Q: The target is an ECM29-like proteasome-associated protein from Ceratocystis fimbriata CBS 114723, possibly just one domain.

Target: MTEASSTSTEARELELVSKVEFAILNVATDEEKLQPLLTKYLTAFILKATSENVSVRVHVIQFTYKLQTFIKPPTIVLLVASLLDQLVKAESAVLKQLDVLFIRHSLPRLLPEQRHDLFPTLLVSMA

Starting antibody Fv: VH: EVQLVESGGGLVQPGGSLRLSCAASGYTFSKYYMHWVRQAPGKGLEWVGYNMLLRGSINYNEKFKGRFTISSDKSKNTAYLQMNSLRAEDTAVYYCSRENYGFALDYWGQGTLVTVSS VL: DIQMTQSPSSLSASVGDRVTITCRASQAISYFLAWYQQKPGKAPKLLIYSADDLQTGVPSRFSGSGSGTDFTLTISSLQPEDFATYYCQEFYYMSGTFGQGTKVEIK

This is the structural model for those sequences.
């Protein structure tokens, strides 16, 4: 195999991304199964948009935009804390955009105090 | 009801070959990963490999690459493990097991014994 | 490759005891971990998936915890049917490495 070391890492990342994608697609219409899955794995999945491997980044970005077509707002509300933590630590513009995408899906369902707590972080991310 | 039934085990001499089968029923076979796991007498569980049936991705524990081949026949809802160049240390109960959406093996067959002995 | 190390290798306990088994991964594996129970002559049975989610039909005295590298299976009040060998397994990459197992025996 050409580039064996790099290809081995790429293959491992692609398999991880693919198994999460596979799991999400298989439960996409069953919110009771989808919600626990996303709660544990979504932020780690979208973090792979910062992978050194182009094929991994393309996979993650493409699927993330597909994913938003079937995620319901209650599911995203449960993710807000982990998405915010990732957004604050993010250095990649693409990663920030993906984190904000899902945080915006939760905004209509947040309590007023939760929205107030978000504003400083969201204002910084929009700068 | 999900059921997995292994078959094809038996006694074989060193250097021999054997093909194990795993007949699956009670679920959509092609939508799940199928794993092979073995357990030598008195020893722990050892992962052999899997087939991601939907996309046809097959991966092996590096220990078995070149000697063992994982395949399937979707029309028969059956997974296969072809074992070649068998050695005494390959003596074990071989299980097939389905990976669920929570990334765990939720259904297991009863296992089939392979004995490699002169 | 990911190595999974269980502790202890064996333990003796009495009915009613709280039992704790640990599993350590050689690198961070997020929540990609499962726990199994196996009794002699039987196939393993799934107890916990995704590190801390209880499988349907498993008694609530079983619980899992941890993420990243350090994981724990707890049996809050050991019952006679819980004397068995317990395994962890990772599902992080193109592997599914098991821990070496922990045998829980009658004291």
């Amino acid at each position: 195999m050409t580039e064996a070391s790099s290809t081995s890492t790429e293959a491992r990342e692609l398999e991880l991304v693919s198994k999460v994608e596979f799991a999400i697609l298989n439960v996409a219409t069953d919110e009771e199964k989808l919600q626990p899955l996303l709660t544990k794995y979504l932020t780690a999945f979208i973090l792979k948009a910062t992978s050194e491997n182009v094929s991994v980044r393309v996979h993650v970005i493409q699927f993330t935009y597909k994913l938003q077509t079937f995620i319901k707002p209650p599911t995203i509300v449960l993710l807000v804390a982990s998405l915010l933590d990732q957004l604050v630590k993010a250095e990649s513009a693409v990663l920030k955009q993906l984190d904000v995408l899902f945080i915006r899906h939760s905004l209509p369902r947040l309590l007023p105090e939760q929205r107030h707590d978000l504003f400083p972080t969201l204002l910084v991310s929009m700068a | 009801e999900v059921q997995l039934v292994e078959s094809g085990g038996g006694l074989v001499q060193p250097g021999g070959s054997l093909r194990l089968s795993c007949a699956a029923s009670g679920y959509t076979f092609s939508k799940y990963y199928m794993h092979w796991v073995r357990q030598a007498p008195g020893k722990g569980l050892e992962w052999v490999g899997y087939n991601m049936l939907l996309r046809g991705s097959i991966n092996y524990n590096e220990k078995f690459k070149g000697r063992f081949t994982i395949s399937s026949d979707k029309s028969k809802n059956t997974a296969y493990l072809q074992m070649n160049s068998l050695r005494a240390e390959d003596t074990a109960v071989y299980y097939c097991s389905r990976e669920n959406y929570g990334f765990a093996l939720d259904y297991w067959g009863q296992g089939t014994l392979v004995t490699v002995s002169s | 490759d990911i190595q999974m190390t269980q502790s202890p290798s064996s333990l003796s306990a009495s009915v009613g005891d709280r039992v704790t088994i640990t599993c350590r991964a050689s690198q961070a594996i997020s929540y990609f971990l499962a726990w199994y129970q196996q009794k002699p002559g039987k196939a393993p049975k799934l107890l916990i998936y995704s590190a801390d989610d209880l499988q349907t039909g498993v008694p609530s005295r079983f619980s899992g915890s941890g993420s990243g590298t350090d994981f724990t299976l707890t049996i809050s009040s050991l019952q006679p049917e819980d004397f068995a060998t317990y395994y962890c397994q990772e599902f992080y990459y193109m592997s599914g490495t098991f821990g070496q197992g922990t045998k829980v025996e009658i004291k």

Where is the site?

A: It is mostly helical, spanning target Ala11 to Val27 and Pro36 to Tyr41. Numbering runs sequentially along each chain. All structures, gains, losses and ties here are computed estimates, not measurements.

Q: What do light-chain F32L and M94H do? Phe32 rests against target Leu16, Val20 and Tyr41, and Met94 against Ala11, Arg12 and Glu15.

A: Predicted binding is much weaker, with no reliable pose. Losing the aromatic ring or the flexible methionine could be responsible.

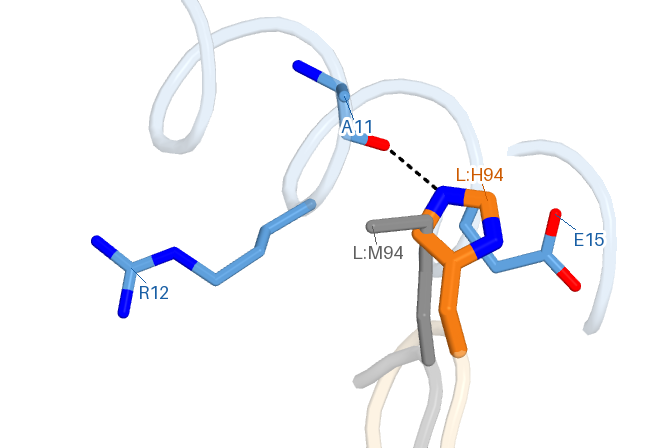
Light-chain M94H beside target Ala11, Arg12 and Glu15, with the old side chain gray, the new orange and target residues blue. In every panel, a dashed line is a polar contact in that particular model; some don't hold up in repeat predictions, and the text doesn't count them.

Q: And light-chain F91L with Y92F? Phe91 makes a backbone hydrogen bond to target Lys19, and Tyr92 contacts Leu16.

A: Predicted affinity is essentially unchanged, so the starting design remains the current lead. Both contacts survive, probably because neither needs the ring at 91 or the hydroxyl at 92.

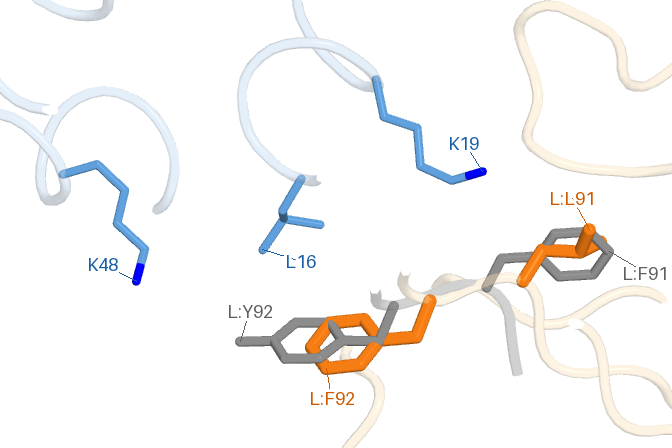
Light-chain F91L and Y92F near target Leu16 and Lys19.

Q: Light-chain Asp52 forms a salt bridge with target Lys40. What about D52Y?

A: The modelled interface deteriorates sharply, and the antibody cannot be placed confidently. Tyrosine adds bulk and removes a charge that likely helps anchor the lysine.

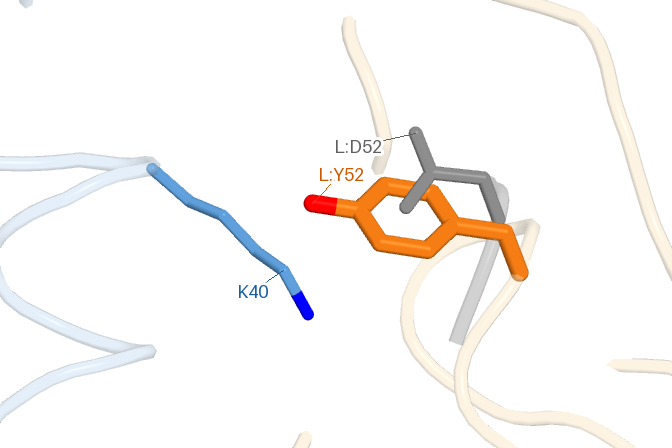
Light-chain D52Y near target Lys40.

Q: How does heavy-chain K31N fare with light-chain S30H and M94L? Lys31 grazes target Phe22 and Asn26, Ser30 grazes Lys40 and Tyr41, and Met94 contacts Ala11, Arg12 and Glu15.

A: This variant scores far below the current lead and has no dependable pose. Met94 has the most contact to lose, but its effect is not isolated.

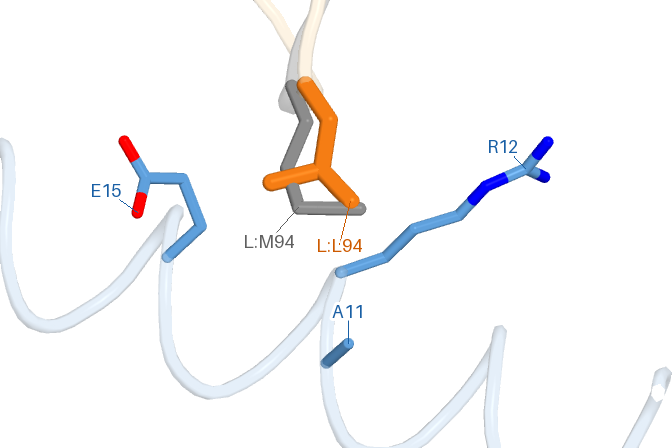
Light-chain M94L beside target Ala11, Arg12 and Glu15.

Q: What about heavy-chain S57Y with light-chain S30Y and Y92L? Ser57 brushes target Glu15, Ser30 brushes Lys40 and Tyr41, and Tyr92 lies against Leu16.

A: The predicted loss is large, and the placement is uncertain. Tyrosines may crowd the spaces the serines occupy, or Leu16 may need an aromatic partner.

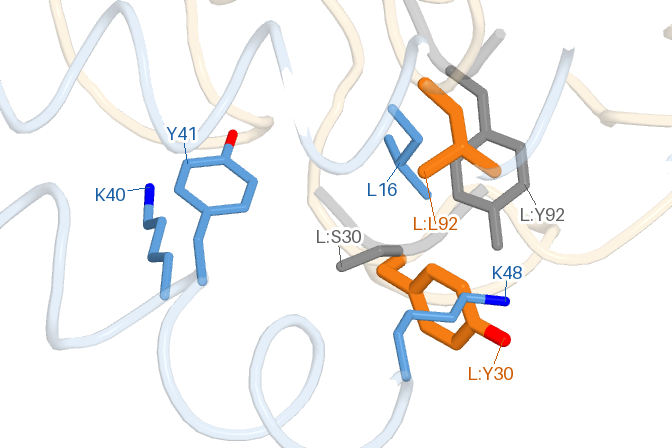
Light-chain Y92L and S30Y, overlaid on the earlier pose, near target Leu16, Lys40 and Tyr41.

Q: Heavy-chain Met52 contacts target Phe22. Light-chain Tyr31 lies against target Lys40 and Tyr41, with a backbone hydrogen bond to the latter. What if they change through M52Q and Y31L?

A: Predicted affinity falls steeply, and no trustworthy pose emerges. A polar glutamine may suit Phe22 poorly, while leucine offers less surface than tyrosine.

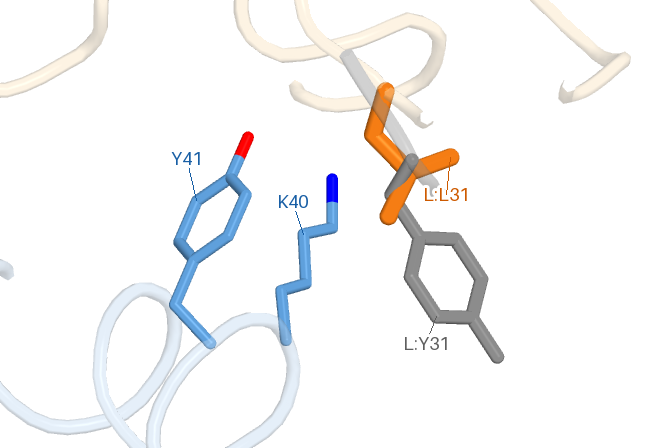
Light-chain Y31L beside target Lys40 and Tyr41.

Q: And light-chain S30N with Y31G? Ser30 only skims target Lys40 and Tyr41, while Tyr31 sits against both.

A: Predicted binding is far weaker, without a settled pose. Glycine removes the ring and may loosen the loop, though the asparagine could also contribute.

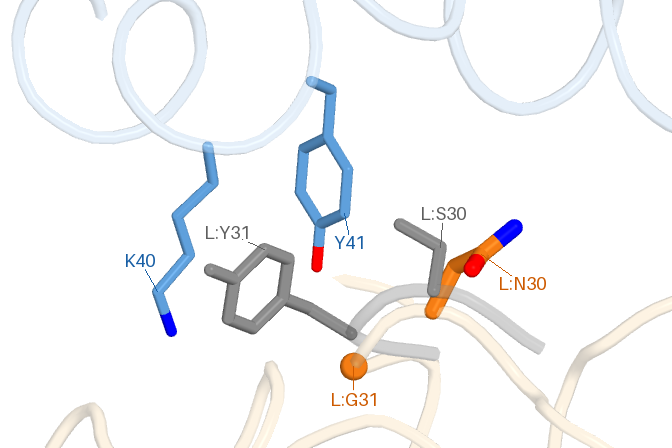
Light-chain S30N and Y31G near target Lys40 and Tyr41.

Q: What comes of heavy-chain M52F with light-chain F32I and Y93D? Met52 touches target Phe22, Phe32 touches Leu16, Val20 and Tyr41, and Tyr93 touches Arg12 and Leu16.

A: Predicted binding is stronger, and this variant becomes the current lead. Asp93 forms a salt bridge with target Arg12, Phe52 stays against Phe22, and Ile32 keeps only Tyr41. Heavy-chain Ser57 also gains a hydrogen bond to target Glu15. Charge pairing and aromatic packing plausibly help, but the credit cannot be divided.

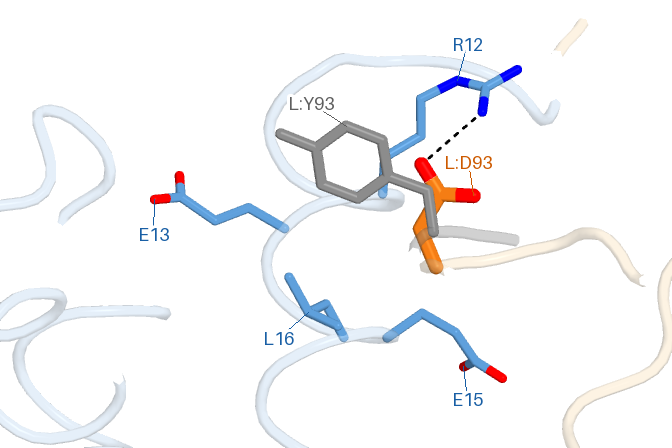
Light-chain Y93D near target Arg12, Glu15 and Leu16.

Q: What does light-chain Y31L do alone? Tyr31 still lies against target Lys40 and Tyr41.

A: It brings a predicted loss. Leu31 touches the same residues, so the contacts leave this unexplained. A broad ring may cover them better, consistent with the earlier variants lacking it.

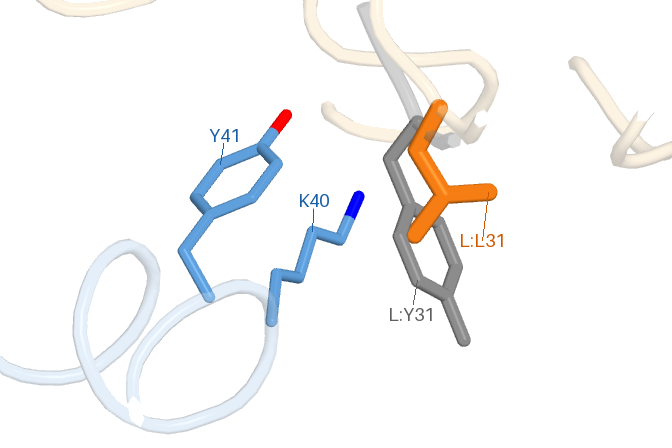
Light-chain Y31L next to target Lys40 and Tyr41.

Q: Heavy-chain Leu54 rests on target Phe22. What about L54F?

A: Predicted affinity rises, and the edit joins the current lead. Phe54 reaches target Glu21 and Leu25 as well as Phe22, so the larger ring probably covers more of this partly hydrophobic patch. Heavy-chain Tyr32 also gains contacts with target Phe22 and Asn26.

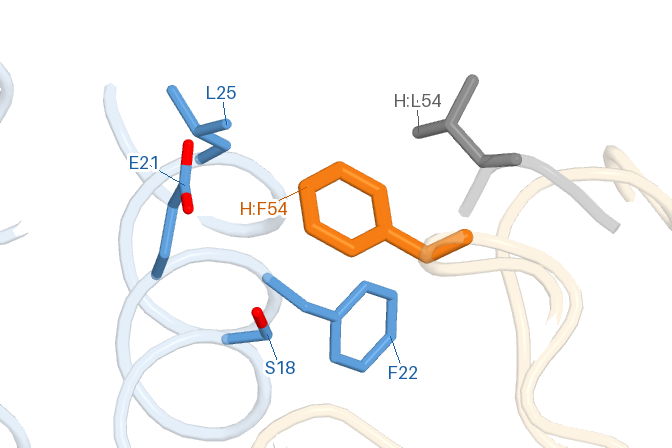
Heavy-chain L54F among target Ser18, Glu21, Phe22 and Leu25.

Q: How do heavy-chain R55L and F103P fare with light-chain D93L? Arg55 now touches target Leu14 and forms a salt bridge with Glu15. Phe103 contacts Lys19, Ala23, Leu37 and Tyr41, and Asp93 pairs with Arg12.

A: The modelled interface deteriorates badly, leaving no credible pose. The variant removes both charged side chains and a central ring, any of which could matter.

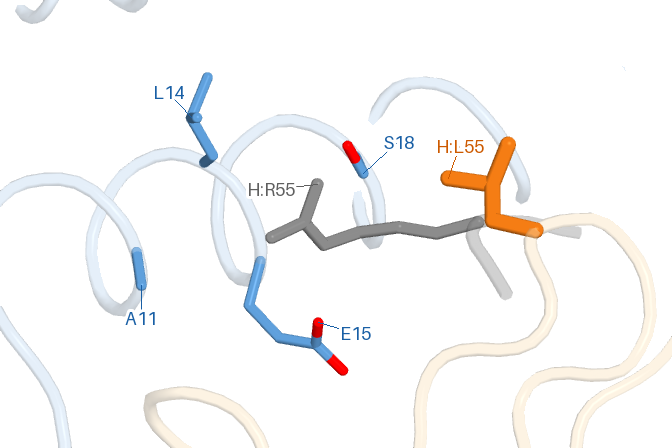
Heavy-chain R55L, overlaid on the earlier pose, near target Leu14, Glu15 and Ser18.

Q: And heavy-chain Y33A with light-chain S50K and F91P? Tyr33 grazes target Glu15 and Lys19. Ser50 touches Lys40, bonds to it through the backbone and hydrogen-bonds to Tyr41. Phe91 has its backbone bond to Lys19.

A: The variant scores below the current lead. Both backbone bonds persist, but Ala33 has no stable contact, and Lys50 loses the Tyr41 bond and the packing against Lys40. A positive charge beside target Lys40 may also be unfavorable.

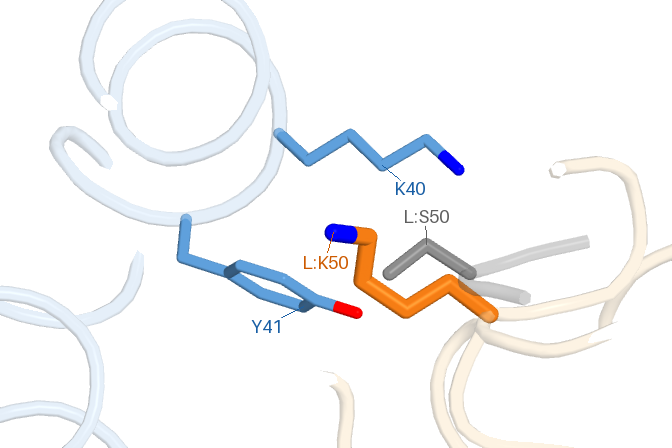
Light-chain S50K beside target Lys40 and Tyr41.

Q: What about heavy-chain Y33F, R55K and F103V? Tyr33 skims target Glu15 and Lys19, Arg55 touches Leu14 and pairs with Glu15, and Phe103 contacts Lys19, Ala23, Leu37 and Tyr41.

A: Predicted affinity falls a long way, and the pose is unresolved. Lysine keeps the charge but lacks arginine's hydrogen-bonding geometry, and valine may leave a cavity. No single cause is isolated.

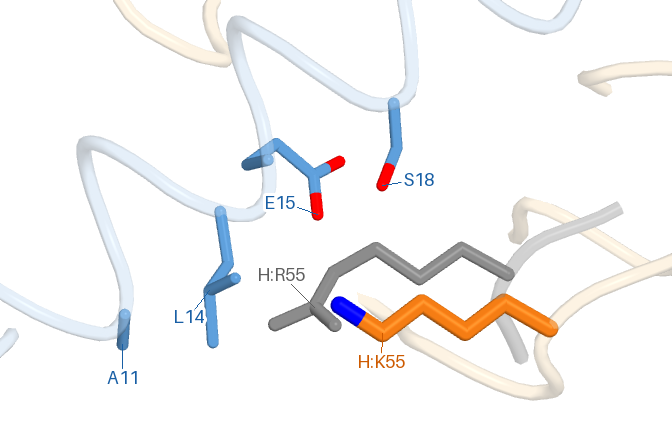
Heavy-chain R55K, overlaid on the earlier pose, near target Leu14, Glu15 and Ser18.

Q: Heavy-chain Tyr101 touches target Ala23, Asn26, Val27 and Lys33, and light-chain Phe91 bonds to target Lys19 through the backbone. What do Y101H and F91M do?

A: They give a predicted gain, and both enter the current lead. His101 keeps those neighbors except Lys33, and Met91 keeps the bond. Heavy-chain Phe103 trades target Leu37 for Val20, while heavy-chain Tyr32 loses its recent contacts. The smaller side chains may let the loops settle better, though the contacts give no clear explanation.

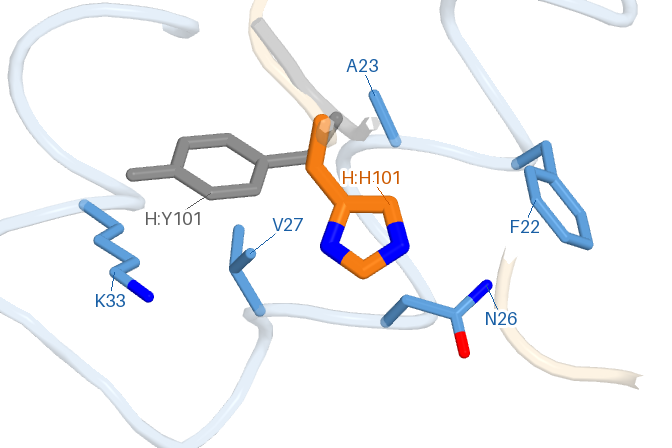
Heavy-chain Y101H near target Ala23, Asn26, Val27 and Lys33.

Q: And heavy-chain H101F with light-chain D93Q? His101 contacts target Ala23, Asn26 and Val27, while Asp93 touches Arg12 and Leu16, with a salt bridge to Arg12.

A: Predicted binding is weaker. Phe101 adds target Phe22, but Gln93 has only a backbone hydrogen bond in place of the salt bridge. Heavy-chain Arg55 and Ser57 also lose their bonds to target Glu15. These polar losses probably outweigh the added packing.

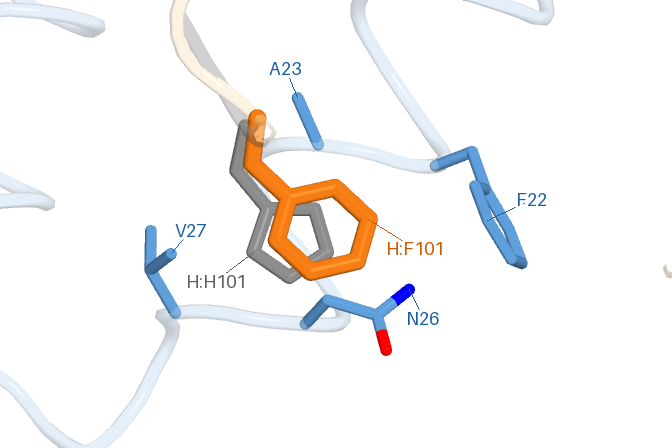
Heavy-chain H101F near target Phe22, Ala23, Asn26 and Val27.

Q: What about heavy-chain R55N? Arg55 lies along target Leu14, Glu15 and Ser18, with a salt bridge to Glu15.

A: The modelled interface deteriorates. Asn55 makes no lasting contact, and heavy-chain Ser57 loses its bond to target Glu15. Arginine's reach and charge together seem useful here, consistent with the leucine and lysine variants.

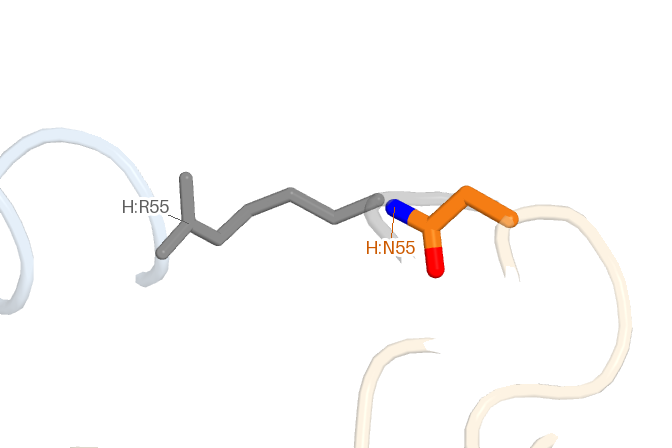
Heavy-chain R55N, with the old binder overlaid on the new pose and no target residue close enough to draw.

Q: Which design comes out best?

A: It carries heavy-chain M52F, L54F and Y101H with light-chain F32I, F91M and Y93D. Its predicted binding is far stronger than the starting design's, with moderate confidence in the interface.

Final sequence: VH: EVQLVESGGGLVQPGGSLRLSCAASGYTFSKYYMHWVRQAPGKGLEWVGYNFLFRGSINYNEKFKGRFTISSDKSKNTAYLQMNSLRAEDTAVYYCSRENHGFALDYWGQGTLVTVSS VL: DIQMTQSPSSLSASVGDRVTITCRASQAISYILAWYQQKPGKAPKLLIYSADDLQTGVPSRFSGSGSGTDFTLTISSLQPEDFATYYCQEMYDMSGTFGQGTKVEIK

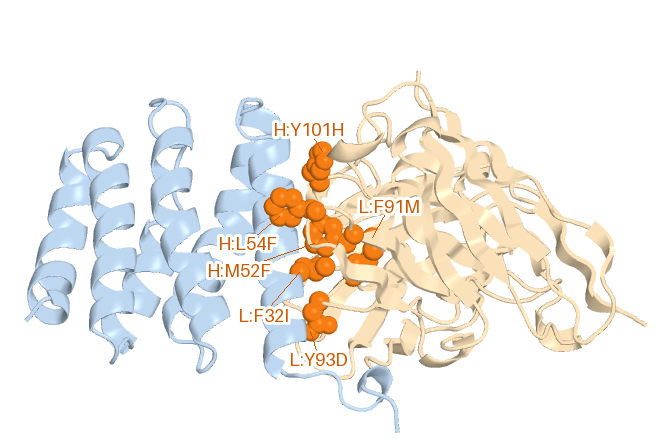
The final complex, with the target pale blue, the binder pale orange and side chains that differ from the start as orange spheres.

Q: What does this target want from a binder?

A: The predictions favor complementary charges: light-chain Asp52 and Asp53 at target Lys40, light-chain Asp93 at target Arg12, and heavy-chain Arg55 at target Glu15, supported by hydrogen bonds from heavy-chain Tyr50, Ser57 and Asn59.

They also favor aromatic packing: heavy-chain Phe52 and Phe54 around target Phe22, heavy-chain Phe103 across target Lys19, Val20, Ala23 and Tyr41, and light-chain Tyr31 against target Lys40 and Tyr41. Histidine suits heavy-chain 101, while light-chain 91 keeps its backbone bond with varied side chains.

Single edits argue most directly against replacing light-chain Asp52, light-chain Tyr31 or heavy-chain Arg55. Combined edits suggest, less firmly, keeping light-chain Met94 and heavy-chain Phe103, and avoiding larger side chains at light-chain 30 and 50.